The target is a cytidine deaminase from the Parcubacteria group, an enzyme that converts cytidine to uridine. The sequence shown may be a single domain of it.

Target sequence: MLPDSYAVILAARAMEATKKAYAPYSNFPVGAAVAHTSKIAIGCNVENQSFGLTMCAERVAIYSAITTGWLNKTTKITALAVYAVNQDYVKPCGACLQVISEFADENTVILLMDRSNGPIKQLKFADLLPQAFSLE

The site is mostly loop, including the stretch from P24 to F28, along with N45, E47, T54, C56, Q87 and C93. Helices contribute F51, G52, R59 and G94. The binder is an antibody Fv.

Starting design: VH: QVQLVQSGAEVKKPGSSVKVSCKASGGTFSNMILSWVRQAPGQGLEWMGRIILFYDATNYAQKFQGRVTITADKSTSTAYMELSSLRSEDTAVYYCAREATRKPELRGVLDYWGQGTLVTVSS VL: DIQMTQSPSSVSASVGDRVTITCRASQGIDNYLAWYQQTPGKAPKLLIYAASKLQSGVPSRFSGSGSGTDFTLTISSLQPEDFATYYCQQSPSVELTFGPGTKVDIK

A model of the two together, with the target as the first chain:
């Protein structure tokens, strides 16, 4: 699992990202931070009037990491933190798990936070894999 | 347009659980926000919780936290509400309802309702 | 959470009467207030959202007003199909809450 200091930094970045969320249709602001070693990208959910055009925070973070050039199929995700405001330990949705799986390996960790600054929950992405959609 | 069709009436013993289904049609299920609302005989409406299908996320009313679980099966366009540790005061009609998402001012507003499912809890 | 109250708890009225129902929130909710109509044995039906905007297909005899904490539903000329229970509901909170309802009976 990850050192506590590393997990705390990523969790803080995900929680701060919620402040920029555009979630007027669901009132469910979410923030995410994705990392490879010391490189971090953040994202927040951006909703649309046509709700299906909504983009979740995890995918915004991943797309930003790809666009800035440090995330690809060979530079795997070290960790991804996700936080929903006033919620406890909310996991990525199924679609986001599929997107994460393109850049994950057996060492990839998902970090979940509660609203009350309790312990950061660390889950191996591989343990979530049986619940993720797979075309293979 | 959007239709929500619920499972049939149930009779349950105290201490057991009930799982009510809500099948949606006439829209894109994975984009829906679905709430569960109950109404005891002769009483008002009581919100229990919601599932935000796009995020696979739930919110529960404080009163039901720990007893209610809302889930969905996207392959069948069906949401489920399970209430555990049933008591006689859980006797009610249980509704599923869609929260509108087409305008910010409609957030949390229930624009389509299922027909309701009577759950009777008796010894 | 936000507590909702309604007044009166019931009213007896004749066809053609003007009926006014009030709703109060325990804290400010801007205009995030909806009204529902429920006839016996049926699911609730959305009438008004954003305090004053009519849902599609709702007759113009229904109107809503108010903001902040105090809201009003008015039926300008009561029709036979309007004998029902009316509920207000706040929506800015994550936990949605309803008023206790106002029953409108024929007299």
């Amino acid at each position: 699992m990850l050192p506590d200091s590393y997990a705390v930094i990523l969790a803080a970045r995900a929680m701060e990202a919620t402040k920029k969320a555009y979630a007027p249709y669901s009132n469910f602001p979410v923030g995410a931070a994705v990392a490879h070693t010391s490189k971090i990208a953040i994202g927040c959910n951006v909703e649309n009037q046509s709700f299906g055009l909504t983009m979740c925070a995890e995918r915004v973070a991943i797309y930003s990491a790809i666009t800035t050039g440090w995330l690809n199929k060979t530079t795997k995700i070290t960790a991804l933190a996700v936080y929903a405001v006033n919620q406890d330990y909310v996991k990525p949705c199924g679609a986001c798990l599929q997107v994460i799986s393109e850049f994950a390996d057996e060492n990839t960790v998902i970090l979940l936070m509660d609203r009350s600054n309790g312990p950061i929950k660390q889950l191996k992405f591989a343990d979530l894999l049986p619940q993720a959609f797979s075309l293979e | 347009q959007v239709q929500l069709v619920q499972s049939g009436a149930e009779v349950k013993k105290p201490g057991s659980s009930v799982k009510v289904s809500c099948k949606a049609s006439g829209g894109t299920f994975s984009n829906m926000i679905l709430s569960w609302v109950r109404q005891a005989p002769g009483q008002g409406l009581e919100w229990m919780g919601r599932i935000i299908l796009f995020y696979d996320a739930t919110n529960y009313a404080q009163k039901f936290q720990g007893r209610v679980t809302i889930t969905a099966d996207k392959s069948t366009s069906t949401a489920y509400m399970e209430l555990s540790s049933l008591r006689s005061e859980d006797t009610a009609v249980y509704y599923c309802a869609r929260e509108a998402t087409r305008k910010p001012e409609l957030r949390g507003v229930l624009d389509y309702w299922g027909q309701g499912t009577l759950v009777t809890v008796s010894s | 959470d936000i507590q909702m109250t309604q007044s009166p708890s019931s009213v007896s009225a004749s066809v053609g009467d003007r009926v006014t129902i009030t709703c109060r929130a325990s804290q400010g909710i801007d205009n995030y207030l909806a009204w529902y109509q429920q006839t016996p044995g049926k699911a609730p039906k959305l009438l008004i959202y954003a305090a004053s905007k009519l849902q599609s297909g709702v007759p113009s005899r229904f109107s809503g007003s108010g903001s902040g904490t105090d809201f009003t539903l008015t039926i300008s000329s009561l029709q036979p199909e309007d004998f029902a229970t009316y509920y207000c509901q706040q929506s800015p909170s994550v936990e949605l809450t309803f008023g206790p309802g106002t029953k409108v009976d024929i007299k």

Binder residues carry H: for the heavy chain or L: for the light chain, and target residues have no prefix. Numbering runs sequentially along each chain and follows no antibody scheme. All structures and outcomes here come from a prediction model, with nothing measured in a lab. Each mutant is made from the running best and compared with it.

What happens when H:D56R puts a long, positive side chain in CDR-H2? Predicted binding is reduced. The aspartate rests against C93 and hydrogen-bonds to the backbone of G94, whereas the arginine only grazes them. Nearby, H:Y55 loses contact with C56, and a hydrogen bond to Q87 passes from H:N59 to the backbone of H:T58. Arginine's length or charge may unsettle the surrounding loop. The starting design remains the running best.

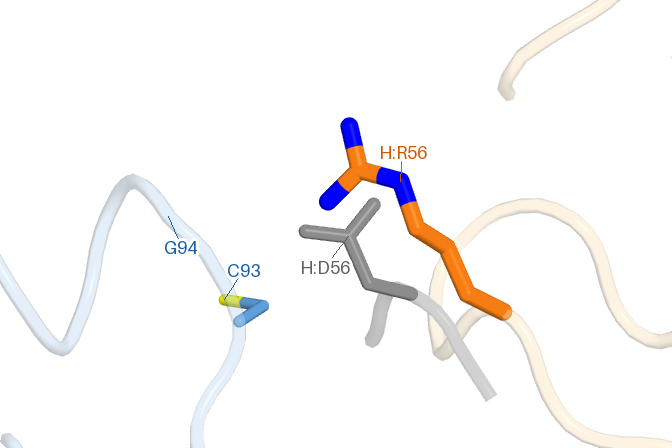
H:D56R beside target C93 and G94, with the old side chain in gray, the new one in orange and target residues in blue. These views use one predicted model apiece and draw its polar contacts as dashes; a bond that most other predictions lack is treated as absent in the text.

How does CDR-H3 respond to the double mutation H:T101S/H:P104F? This mutant is far less likely to bind, by the model, which cannot place it reliably on the target. H:T101 had lain against F51, and H:P104 against P24 and Y25. Serine offers less nonpolar surface, while phenylalanine adds bulk and gives up proline's hold on the backbone. Either change could be responsible, and both are dropped.

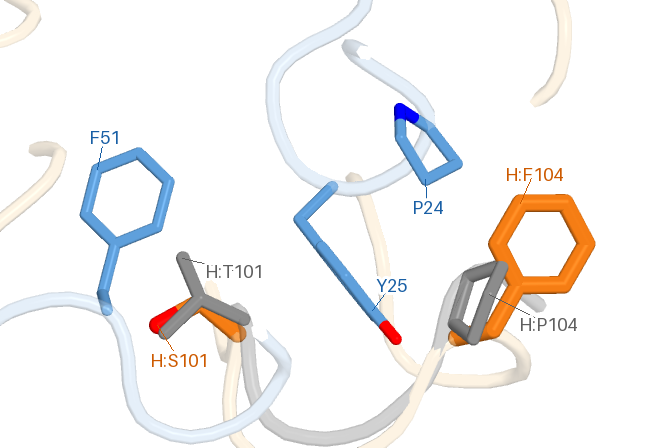
H:T101S/H:P104F with target P24, Y25 and F51.

Can H:N59D exchange an amide for an acid of nearly the same shape? Predicted affinity falls sharply, and no dependable binding arrangement emerges. The asparagine had formed a hydrogen bond with Q87. Aspartate cannot donate such a bond through its side chain, and its charge is costly to shield from water. That charge is a plausible cause, though there is no reliable structure to confirm it. H:N59 stays.

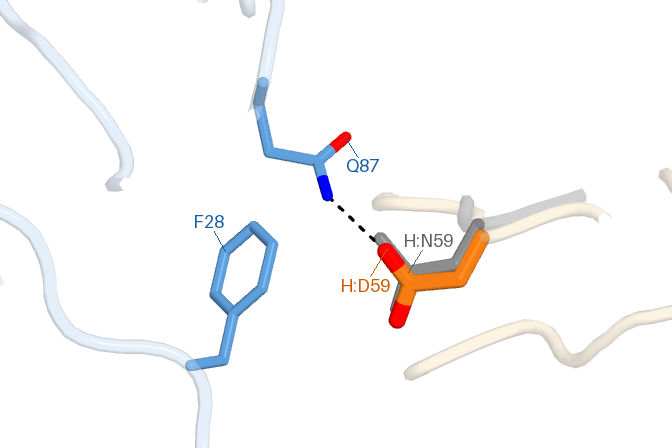
H:N59D with target F28 and Q87.

What about reversing a charge in CDR-H3 with H:K103D? Predicted binding is essentially unchanged. Lysine and aspartate both merely brush Y25, which suggests that this side chain sits at the margin of the interface, where its charge matters little. The running best keeps its lysine.

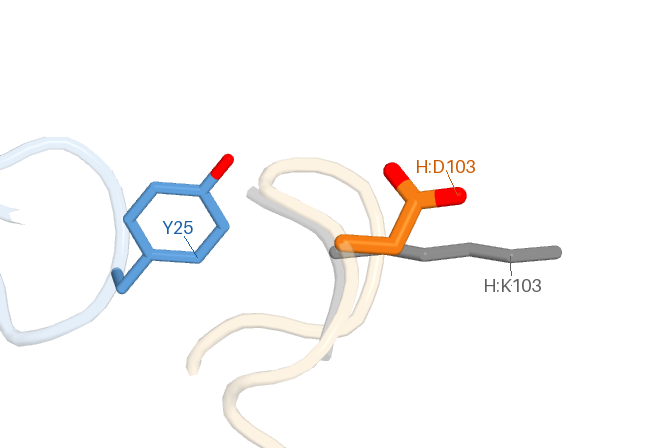
H:K103D near target Y25.

What comes of changing CDR-H2 and CDR-H3 together with H:N59T/H:T101M? The modelled interaction gets stronger. H:T59 only skims Q87, so the asparagine's hydrogen bond evidently is not essential. H:M101 lies against F51 as the threonine did, and its longer, flexible, nonpolar side chain may fit the aromatic ring better. Neither mutation can be credited alone, and the pair is carried forward in the new running best.

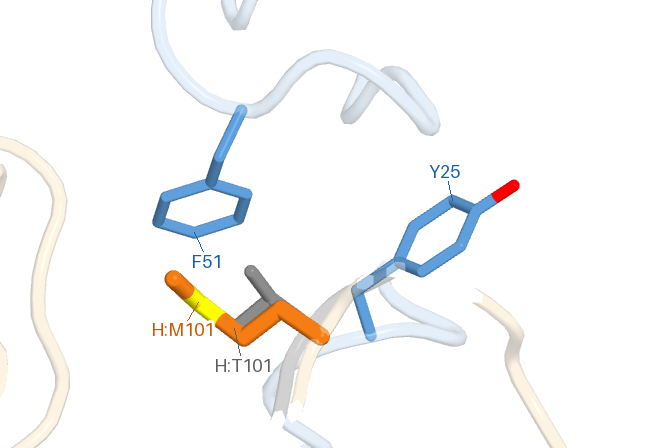
H:T101M with target Y25 and F51.

Does an aromatic ring suit the position altered by H:R107Y? The mutation is predicted to be severely damaging. In the running best, the arginine lies against Y25. The mutant docks differently, with the tyrosine against P3, S5, Y6 and I9 near the target's N-terminus. Arginine's reach or charge may help maintain the original arrangement, so H:R107 is retained.

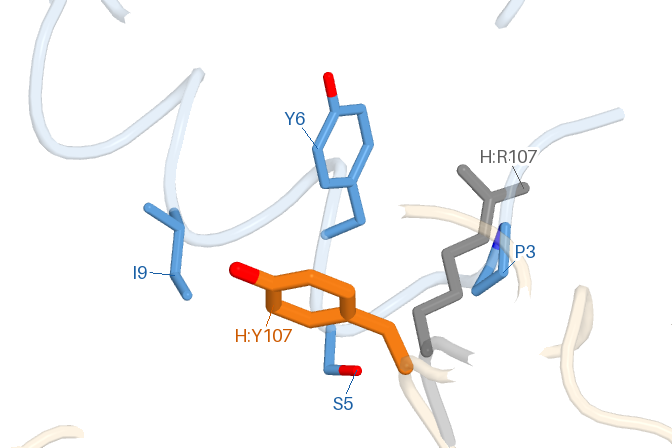
H:R107Y with target P3, S5, Y6 and I9, the previous binder superimposed on the new pose.

What does the added hydroxyl of H:F54Y do? Predicted affinity stays about level. Both rings nestle against F51, G52, T54 and C56, and the tyrosine also hydrogen-bonds to R59 and the backbone of T54. The cost of taking a hydroxyl out of water may cancel what those bonds provide. The running best keeps phenylalanine.

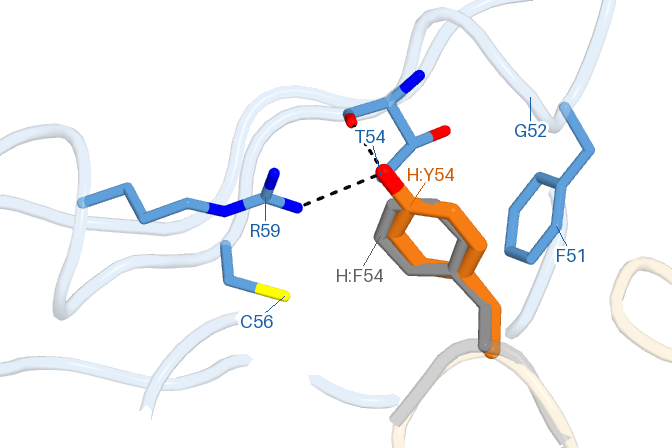
H:F54Y among target F51, G52, T54, C56 and R59.

Turning to the light chain, what is the effect of L:P92Y in CDR-L3? Predicted binding is improved. Both residues hydrogen-bond to N27 through their own backbone, so the target contacts do not explain the gain. Replacing proline might let the loop settle more comfortably. L:Y92 joins the running best.

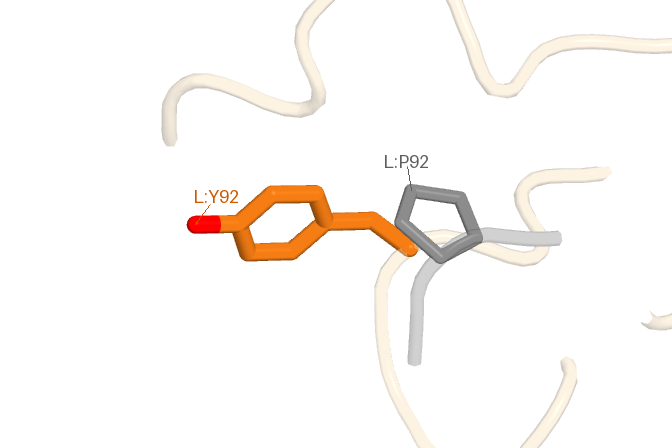
L:P92Y, with no target residue near enough to be drawn.

What if H:E99Q removes a negative charge at the base of CDR-H3? Predicted affinity rises. The glutamate has no persistent contact with the target, but the glutamine hydrogen-bonds to the backbone of Y25. An amide can donate to a backbone carbonyl, which a charged carboxylate cannot, and this may account for the difference. H:R50 also gains a hydrogen bond to the backbone of S26, while H:I33 and H:I52 close onto F51, suggesting a snugger fit overall. This mutant becomes the running best.

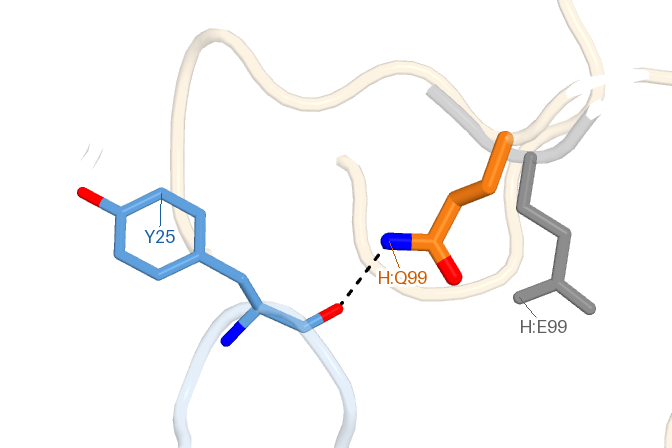
H:E99Q beside target Y25.

How does H:K103R fare, keeping the positive charge but changing the group that carries it? It is predicted to be tolerated, with no clear gain. Arginine makes the same glancing contact with Y25 as lysine and aspartate did, again pointing to a side chain with little role in the interface. H:K103 stays.

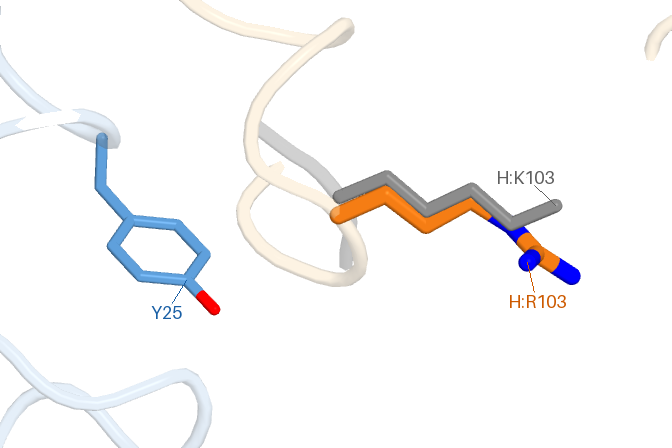
H:K103R near target Y25.

Does the methyl group removed by H:T58S matter? The modelled interaction is about as strong as before. Either residue only just reaches Q87. The neighbouring H:T59, which by now hydrogen-bonds to Q87 in the running best, loses that bond without an evident penalty. The mutation is not carried forward.

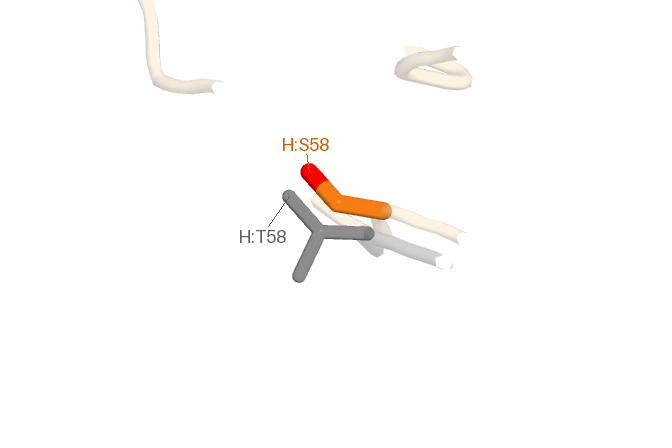
H:T58S, with no target residue within drawing range.

What follows when H:N31R lengthens a side chain in CDR-H1 and gives it a charge? The modelled interaction gets weaker. The asparagine sits against F51, whereas the arginine contacts G52 instead. A compact, neutral residue seems to cover this edge of the ring better, and H:N31 is kept.

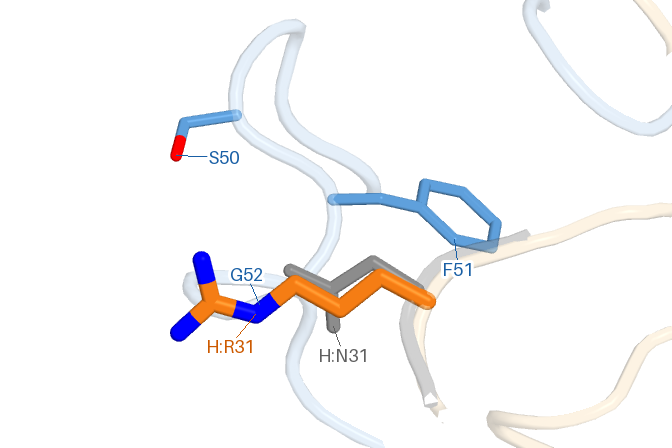
H:N31R with target S50, F51 and G52.

Can leucine stand in for tyrosine in H:Y55L? Predicted binding is greatly reduced, and the model finds no convincing placement for the mutant. The tyrosine fits against F28, E47, T54 and C56 and hydrogen-bonds to N45 and E47. Leucine is nonpolar, but it is shorter and lacks both the flat ring and the hydroxyl. It probably can neither fill this pocket nor satisfy its polar groups. H:Y55 remains.

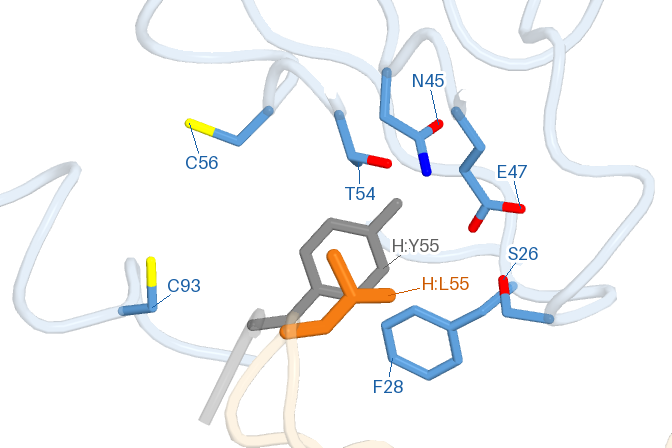
H:Y55L with target S26, F28, N45, E47, T54, C56 and C93.

What happens when H:D56F replaces the aspartate with a nonpolar ring? The mutant is about as likely to bind, by the model. The contact with C93 and the hydrogen bond to the G94 backbone both disappear, and phenylalanine finds no lasting partner on the target. Those contacts therefore look dispensable, and the earlier penalty for H:D56R more likely reflects something about arginine itself. The running best keeps aspartate.

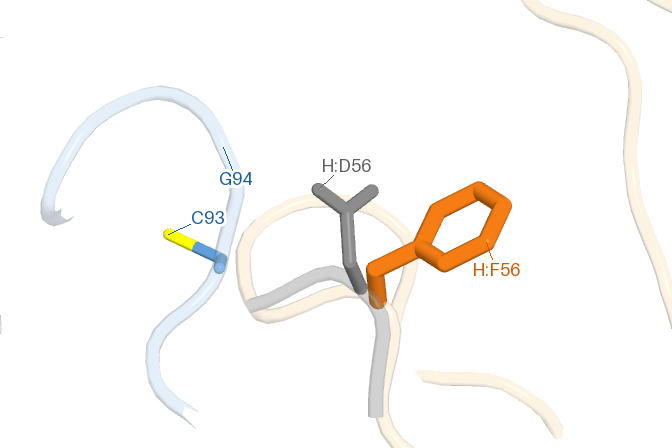
H:D56F with target C93 and G94.

The best design overall carries H:N59T/H:E99Q/H:T101M/L:P92Y. Its predicted binding is greatly improved over the starting design, and the model is confident in its interface.

Final design: VH: QVQLVQSGAEVKKPGSSVKVSCKASGGTFSNMILSWVRQAPGQGLEWMGRIILFYDATTYAQKFQGRVTITADKSTSTAYMELSSLRSEDTAVYYCARQAMRKPELRGVLDYWGQGTLVTVSS VL: DIQMTQSPSSVSASVGDRVTITCRASQGIDNYLAWYQQTPGKAPKLLIYAASKLQSGVPSRFSGSGSGTDFTLTISSLQPEDFATYYCQQSYSVELTFGPGTKVDIK

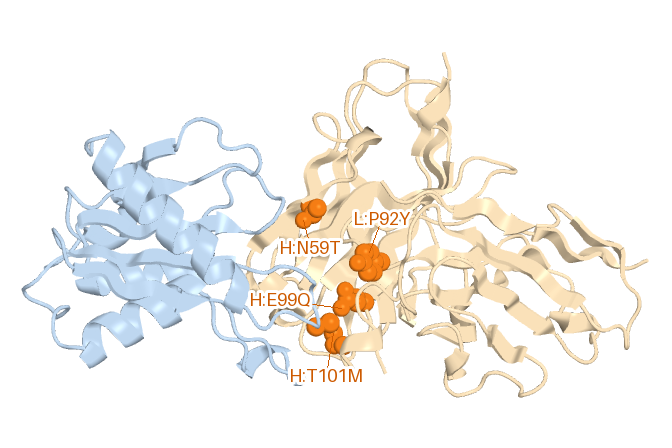
The whole final complex, with the target in pale blue, the binder in pale orange and side chains that differ from the start as orange spheres.

The predictions favor a binder that fills the pocket around F28, N45, E47, T54 and C56 with a tyrosine at H:55, combining a ring with a hydrogen-bonding tip. Beside it, H:54 accepts either phenylalanine or tyrosine. Target F51 is covered by the compact H:N31 and the nonpolar H:I33, H:I52, H:F54 and H:M101, although the methionine's gain comes only in combination with H:T59.

Along the loop from P24 to N27, the favored design offers neutral glutamine at H:99 to the Y25 backbone and H:R50 to the S26 backbone. It keeps proline at H:104 against P24 and Y25. H:R107, which ends up against N27, and tyrosine at L:92 are also preferred.

There is room for variation at H:103, for serine at H:58 and for phenylalanine at H:56. The predictions argue against arginine at H:31 or H:56, aspartate at H:59, leucine at H:55, tyrosine at H:107 and the pair H:T101S/H:P104F. They do not reward every added hydrogen bond, and appear to favor close packing around F51 and the H:Y55 pocket, with suitable partners for the backbone of the target's loop.